The target is a bacterial CSD domain-containing protein.

Target sequence: MPTGPVAAAPLGACEGTVATFDDPRGLGTVITATGITYPFHCANIADGSRSIEVGAGVRWQVVPGRLGRWEASDIRSSERNPQR

Starting nanobody, numbered sequentially along its chain: AVQLQASGGGFVQPGGSLRLSCAASGFTSDDYVVGWFRQAPGKEREFVSAILWRPAITFYADSVKGRFTISRDNSKNTVYLQMNSLRAEDTATYYCAAAELGDVMTQELYDYWGQGTQVTVSS

Backbone model:
Amino acid sequence: MPTGPVAAAPLGACEGTVATFDDPRGLGTVITATGITYPFHCANIADGSRSIEVGAGVRWQVVPGRLGRWEASDIRSSERNPQR
Amino acid sequence: AVQLQASGGGFVQPGGSLRLSCAASGFTSDDYVVGWFRQAPGKEREFVSAILWRPAITFYADSVKGRFTISRDNSKNTVYLQMNSLRAEDTATYYCAAAELGDVMTQELYDYWGQGTQVTVSS
């Protein structure tokens, strides 16, 4: 069923913005410039901080996740801030 | 329940401007996206623009980039679509829609739809 994350969502590296983060539950969503979203757990924030600001520029790896959905892993802040 | 009311459509000459409004109520969180879609007769409904409620990140279809601006009023639950430099091909029924956050350009993920407002661009 080739109807999962459409729109050339690559396996592997993506970049975009933190769209949501529920700090008490450690759950969030990142979104690409084309509007594709990926859920993440705070354990996947690469610096180990367990916290991230909504609106922050980030990069991540797309991996298979729970329930047949793609998820964001290895989430890192953009070192050069993508200036948007 | 989430309710959406689109308004602001009308008749305008090519090169003109219109501002559409989408009044929203009943959101249960701040994690909504509001999108505008349009459908011309005989064509499939297509994505126009979207804005996340928080943070206020905006998205545009390529065909409207630079001409349309989506925004929201901080004091109200209202989203606006400012349409400038209108062309005949912008003629369509415009719908606002809302979803809890998901892929913003995928109309099947929008759970709540307003009634359409007609935009007609003709000389």

All structures and binding outcomes described here are computed predictions, not measurements.

Trial 1 makes the change V104L in the binder's CDR3. The valine rests against target G35, and the two residues share a backbone hydrogen bond. Predicted binding is greatly reduced, so the starting design stays as the parent sequence, the best so far on which each trial builds. The variant has no reliable placement on the target. Leucine has the same backbone groups as valine, but its longer side chain may keep them from approaching the target strand.

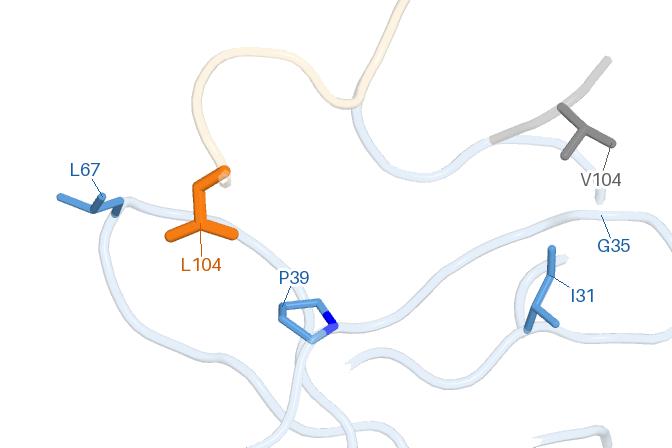
V104L laid onto the parent's pose near target I31, G35, P39 and L67, with the old side chain gray, the new one orange and target residues blue. Only one of the repeated predictions is pictured each time, with dashes for its possible hydrogen bonds; some don't hold up in repeat predictions, and the text doesn't count them.

Trial 2 tests P55I in CDR2, where the proline touches target A19, V54 and G55. Predicted binding is improved, and P55I enters the parent sequence. The isoleucine contacts target V54 and G55 but not A19, while binder R54 now also meets target V54. A branched nonpolar side chain may suit this patch, or removing proline's constraint may let the loop settle better.

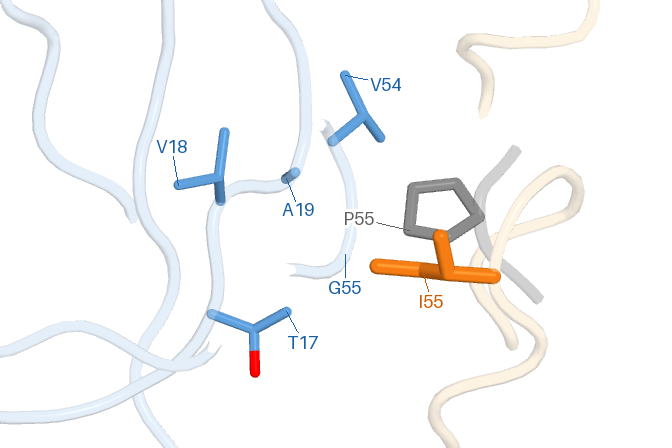
P55I beside target A19, V54 and G55.

Trial 3 combines F59L and D103L. In CDR2, F59 covers target I31, A33, T34 and G35. In CDR3, D103 lies against target I36 and hydrogen-bonds to the backbone and side chain of target T37. The pair sharply reduces predicted binding and is dropped. No dependable complex is modelled. Losing either the broad ring or the hydrogen bonds could be responsible.

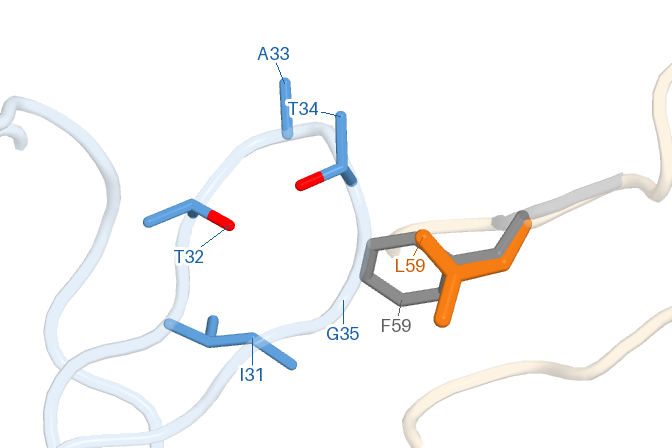
F59L laid onto the parent's pose, with target residues I31 through G35.

In trial 4 the change is L52G, at a CDR2 leucine that contacts target I31. Predicted binding is much reduced, and the leucine stays. The variant cannot be positioned with confidence. Glycine has no side chain, so it probably gives up a hydrophobic contact and may also loosen the loop.

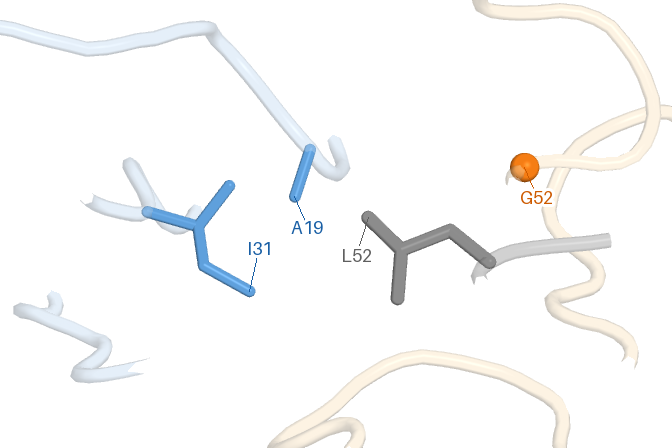
L52G near target A19 and I31.

Trial 5 pairs I57R with F59H. Binder I57 sits against target T17, and F59 against target I31 and the stretch from A33 to G35. The result is a large reduction in predicted binding, and neither change is kept. The bound arrangement is uncertain. Both changes put more polar groups where nonpolar ones made contact, a plausible cost that cannot be assigned to either alone.

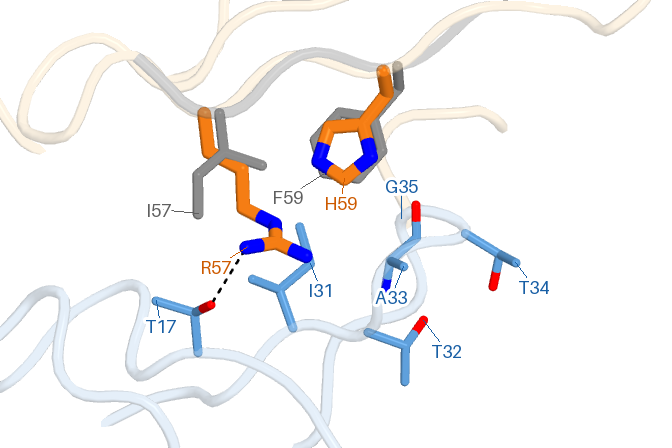
I57R and F59H with target T17 and I31 through G35.

Trial 6 turns to CDR1 with D31S, replacing an aspartate that leans on target T20. Predicted binding is essentially unchanged, and the parent sequence keeps D31. The serine only grazes target T20, which suggests that the aspartate's charge and contact add little.

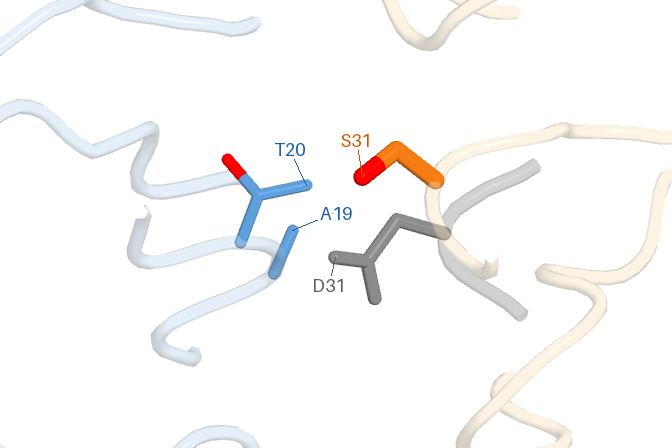
D31S next to target A19 and T20.

Trial 7 introduces D103M at the aspartate that touches target I36 and hydrogen-bonds to target T37. Predicted binding is strongly reduced, so the change is set aside. No trustworthy binding mode emerges. Methionine could in principle pack against an isoleucine, but it is unlikely to replace the carboxylate's hydrogen bonds.

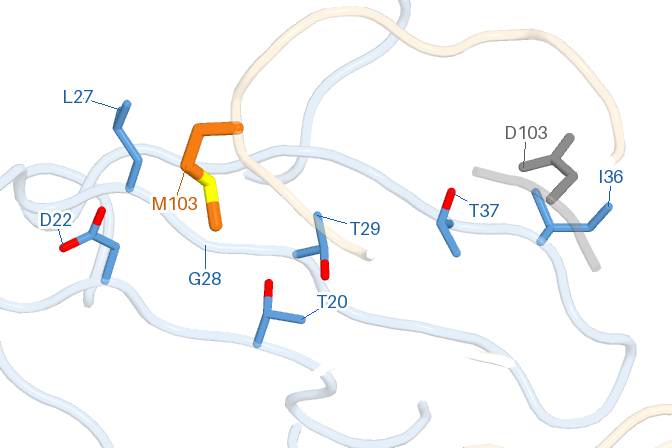
D103M laid onto the parent's pose, among target residues including T29, I36 and T37.

Trial 8 makes the CDR3 change L101I. In the current parent sequence, the leucine only brushes target T20 and T29. This improves predicted binding and is carried forward. The isoleucine makes firmer contact, with target A19 and T20. Because the two side chains are isomers, shape is the likely reason: branching nearer the backbone seems to fit this strand better.

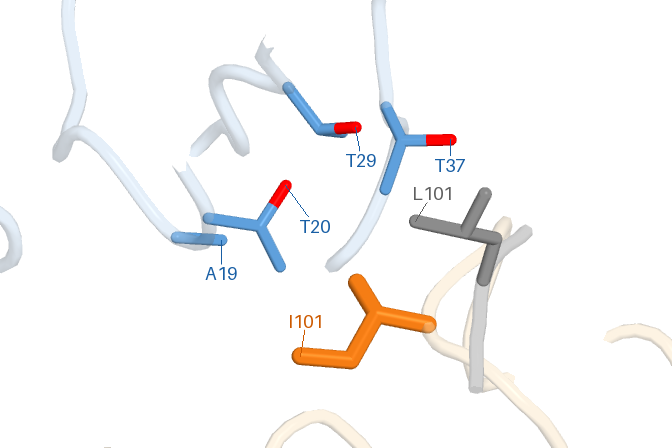
L101I with target A19, T20, T29 and T37.

Trial 9 tries D103N. The aspartate contacts target I36 and, in this parent, hydrogen-bonds to target T37 through its own backbone as well as its side chain. Predicted binding is greatly reduced, and D103 remains. The variant lacks a convincing pose. Asparagine is nearly the same size, but it loses the charge and swaps an acceptor oxygen for a donor amide group. The site therefore appears to depend on carboxylate chemistry.

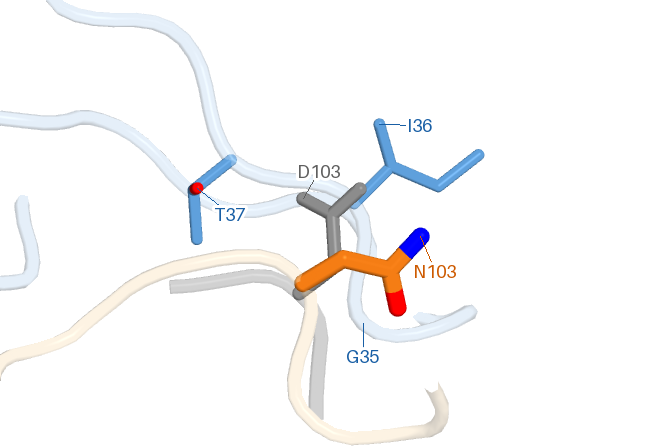
D103N beside target G35, I36 and T37.

Trial 10 joins R54D to G102F. Binder R54 touches target V54, while G102 lies at the edge of contact with target G35 and T37. Together they reduce predicted binding by a wide margin and are discarded. The new aspartate has no lasting contact, and the phenylalanine merely skims target G35, T37 and R69. Elsewhere, binder I55 shifts from target G55 toward V54, and binder M105 gains contact with target T34. The lost arginine contact, the added negative charge or the poorly engaged ring could each contribute.

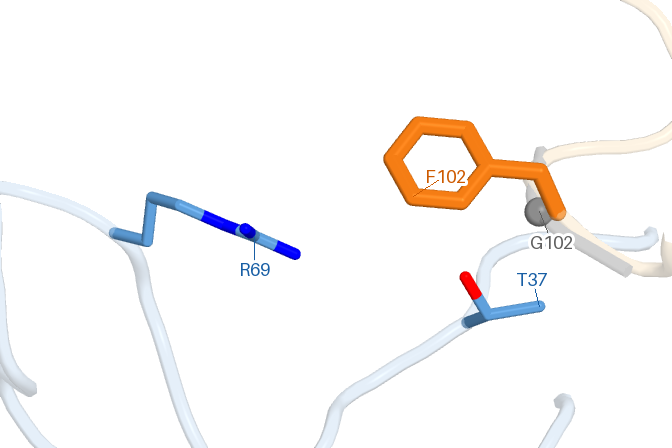
G102F near target T37 and R69.

Trial 11 tests I57L, at the CDR2 isoleucine resting on target T17. Predicted binding is improved, and the parent sequence takes up the leucine. It touches the same threonine, so the contacts do not explain the gain, although a subtle difference in fit is possible.

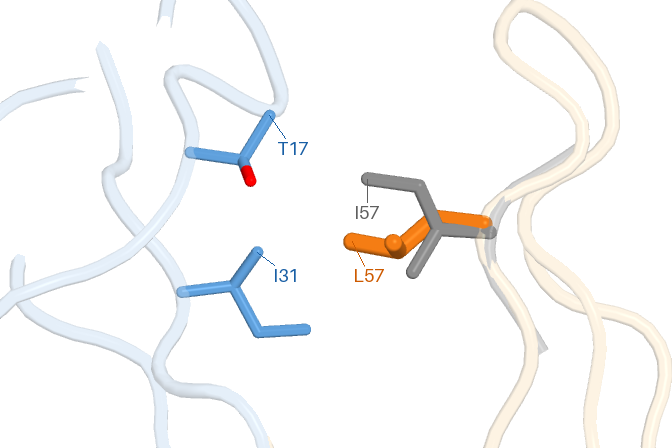
I57L with target T17 and I31.

Trial 12 makes the change L52D, again at the leucine facing target I31. A steep reduction in predicted binding follows, and L52 is retained. The complex is not reliably modelled. Placing a charge against a hydrophobic side chain is usually costly, and both this variant and L52G point to a need for nonpolar bulk here.

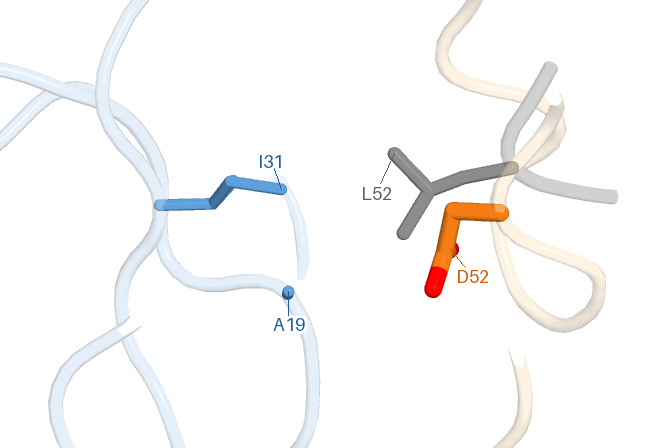
L52D beside target A19 and I31.

In trial 13, D103L is made alone, at the aspartate that meets target I36 and hydrogen-bonds to target T37. Predicted binding is heavily reduced, and the parent sequence stands. There is no credible pose, probably because a leucine side chain cannot form hydrogen bonds. This change could thus have been enough to cause the result of trial 3, leaving the effect of F59L unknown.

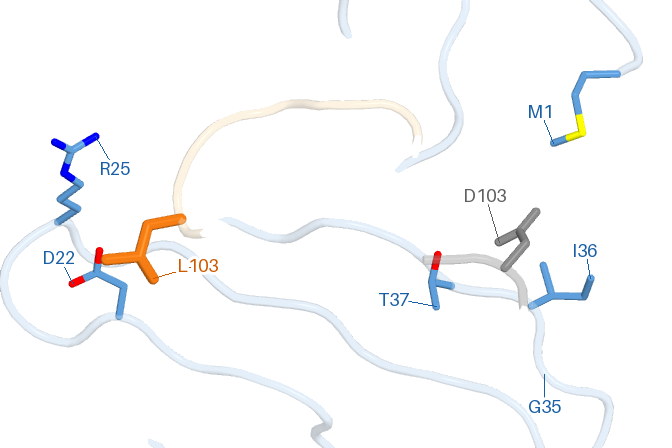
D103L laid onto the parent's pose, with target residues including G35, I36 and T37.

Trial 14 places D103Y at the same contact with target I36 and T37. Here too predicted binding is greatly reduced, and the aspartate is kept. The variant's placement is unresolved. Tyrosine can form hydrogen bonds, but its hydroxyl sits beyond a large ring, probably too far out to stand in for the carboxylate.

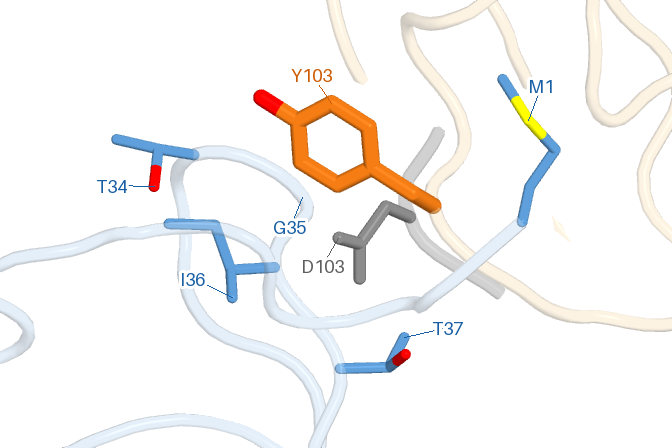
D103Y with target M1 and T34 through T37.

Trial 15 combines F59Y and A99G. The phenylalanine spans target I31, A33, T34 and G35, whereas A99 in CDR3 has no consistent contact with the target. Predicted binding is about the same, and neither change is adopted. The tyrosine covers the same residues, and the glycine likewise stays out of the interface. Keeping a six-membered aromatic ring seems to preserve the packing, with no evident benefit from the hydroxyl.

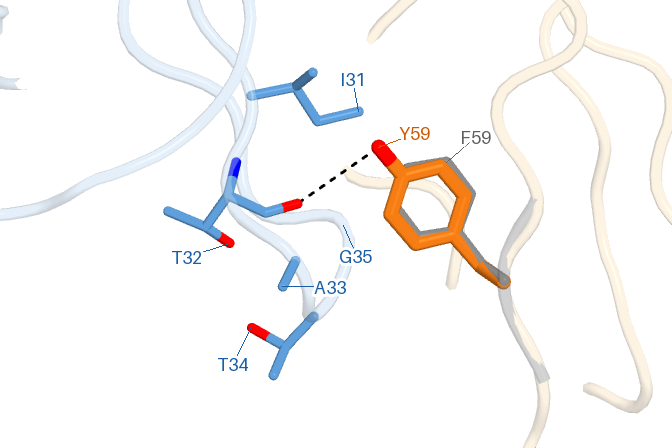
F59Y against target residues I31 through G35.

Trial 16 brings together D31Y and G102N. Binder D31 contacts target T20, and G102 only just reaches target G35 and T37. Predicted binding is improved, so both pass into the parent sequence. The tyrosine lies against target T20 and V54 and hydrogen-bonds to the backbone of target F21, while the asparagine hydrogen-bonds to target T37. Each longer side chain reaches something new, and this trial alone cannot divide the credit.

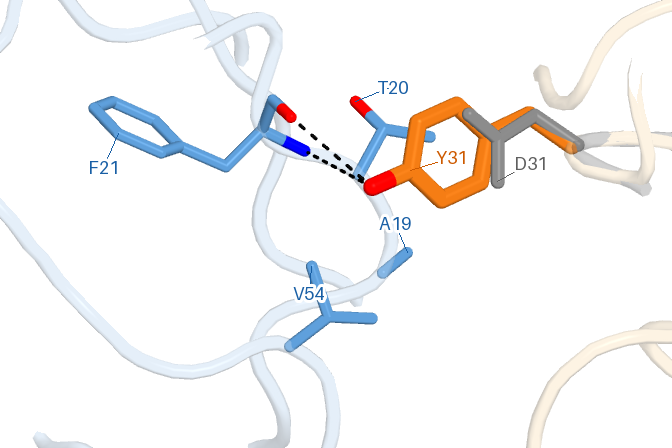
D31Y with target A19, T20, F21 and V54.

Trial 17 tests I55T with D103E. Binder I55 touches target V54 and G55, and D103 has its contact with target I36 and hydrogen bonds to T37. Predicted binding is reduced, though less severely than with the other changes at position 103, and the pair is dropped. The threonine touches only target V54. The glutamate keeps target I36 and the bond to the T37 backbone but loses the bond to its side chain, and binder N102 also loses its bond to T37. A longer carboxylate may be a partial substitute, although I55T could account for some or all of the loss.

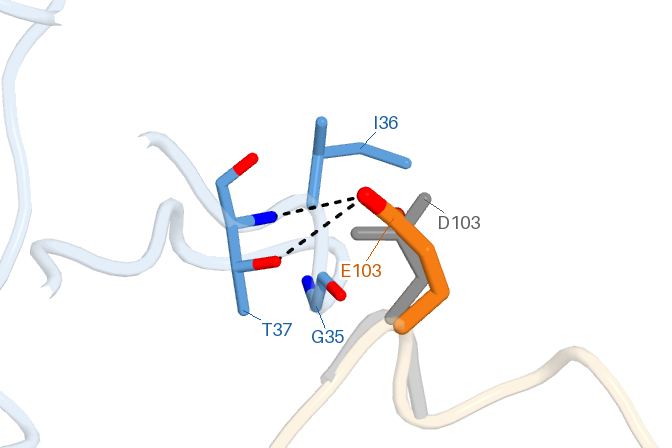
D103E beside target G35, I36 and T37.

Trial 18 makes the change N102S, at the asparagine hydrogen-bonded to target T37. It leaves predicted binding effectively unchanged, and N102 stays. The serine lacks that bond and makes only glancing contact with target G35 and T37, so the bond appears to be worth little.

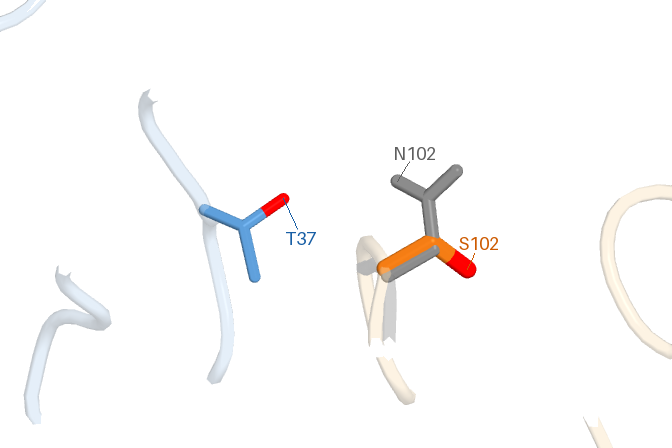
N102S next to target T37.

Trial 19 tries Y31G. The tyrosine contacts target T20 and V54 and hydrogen-bonds to the backbone of target F21. Predicted binding is reduced, and Y31 is retained. Glycine makes no stable contact, and renewed packing of binder R54 against target V54 does not make up the difference. Taken with trial 18, this suggests that the tyrosine supplies most of the gain in trial 16.

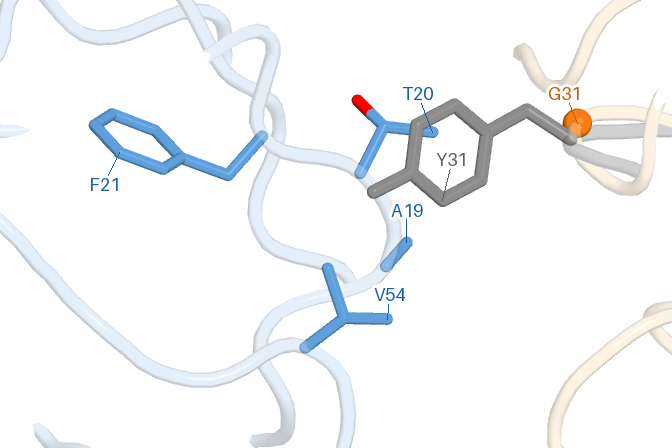
Y31G with target A19, T20, F21 and V54.

The best design in the series carries D31Y, P55I, I57L, L101I and G102N. Its predicted binding is greatly improved over the start, and its interface is modelled with confidence.

Final sequence: AVQLQASGGGFVQPGGSLRLSCAASGFTSDYYVVGWFRQAPGKEREFVSAILWRIALTFYADSVKGRFTISRDNSKNTVYLQMNSLRAEDTATYYCAAAEINDVMTQELYDYWGQGTQVTVSS

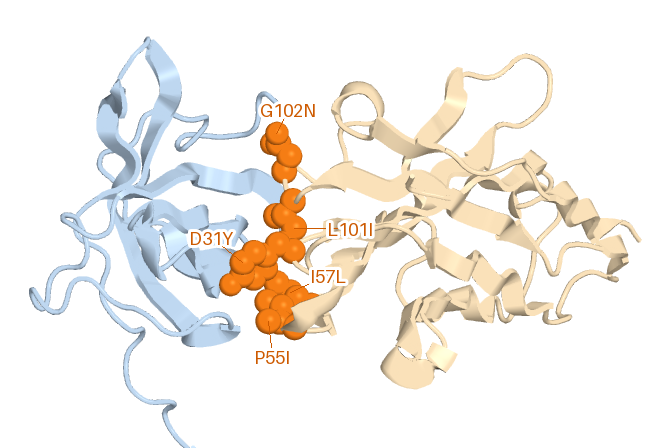
The whole final complex, with the target pale blue, the binder pale orange and side chains that differ from the start as orange spheres.

The predictions favor a binder that combines precise hydrogen bonding along the target strand from G35 to T37 with well-fitted nonpolar packing nearby. In CDR3, they call for aspartate at binder position 103 to bond with target T37, and valine rather than leucine at 104, where the backbone pairs with target G35. Isoleucine is preferred at 101, against target A19 and T20, while either asparagine or serine serves at 102.

In CDR2, the favored residues are leucine at 52 against target I31, isoleucine at 55 against target V54 and G55, and leucine at 57 against target T17. Position 59 suits phenylalanine, and apparently tyrosine, over target I31 and A33 to G35. In CDR1, tyrosine at 31 adds both packing and a hydrogen bond to the target backbone.

The predictions argue against replacing binder D103, even with asparagine, and against glycine or aspartate at 52 or glycine at 31. The pairs I57R with F59H and R54D with G102F are also strongly disfavored, although the share of each individual change is unknown.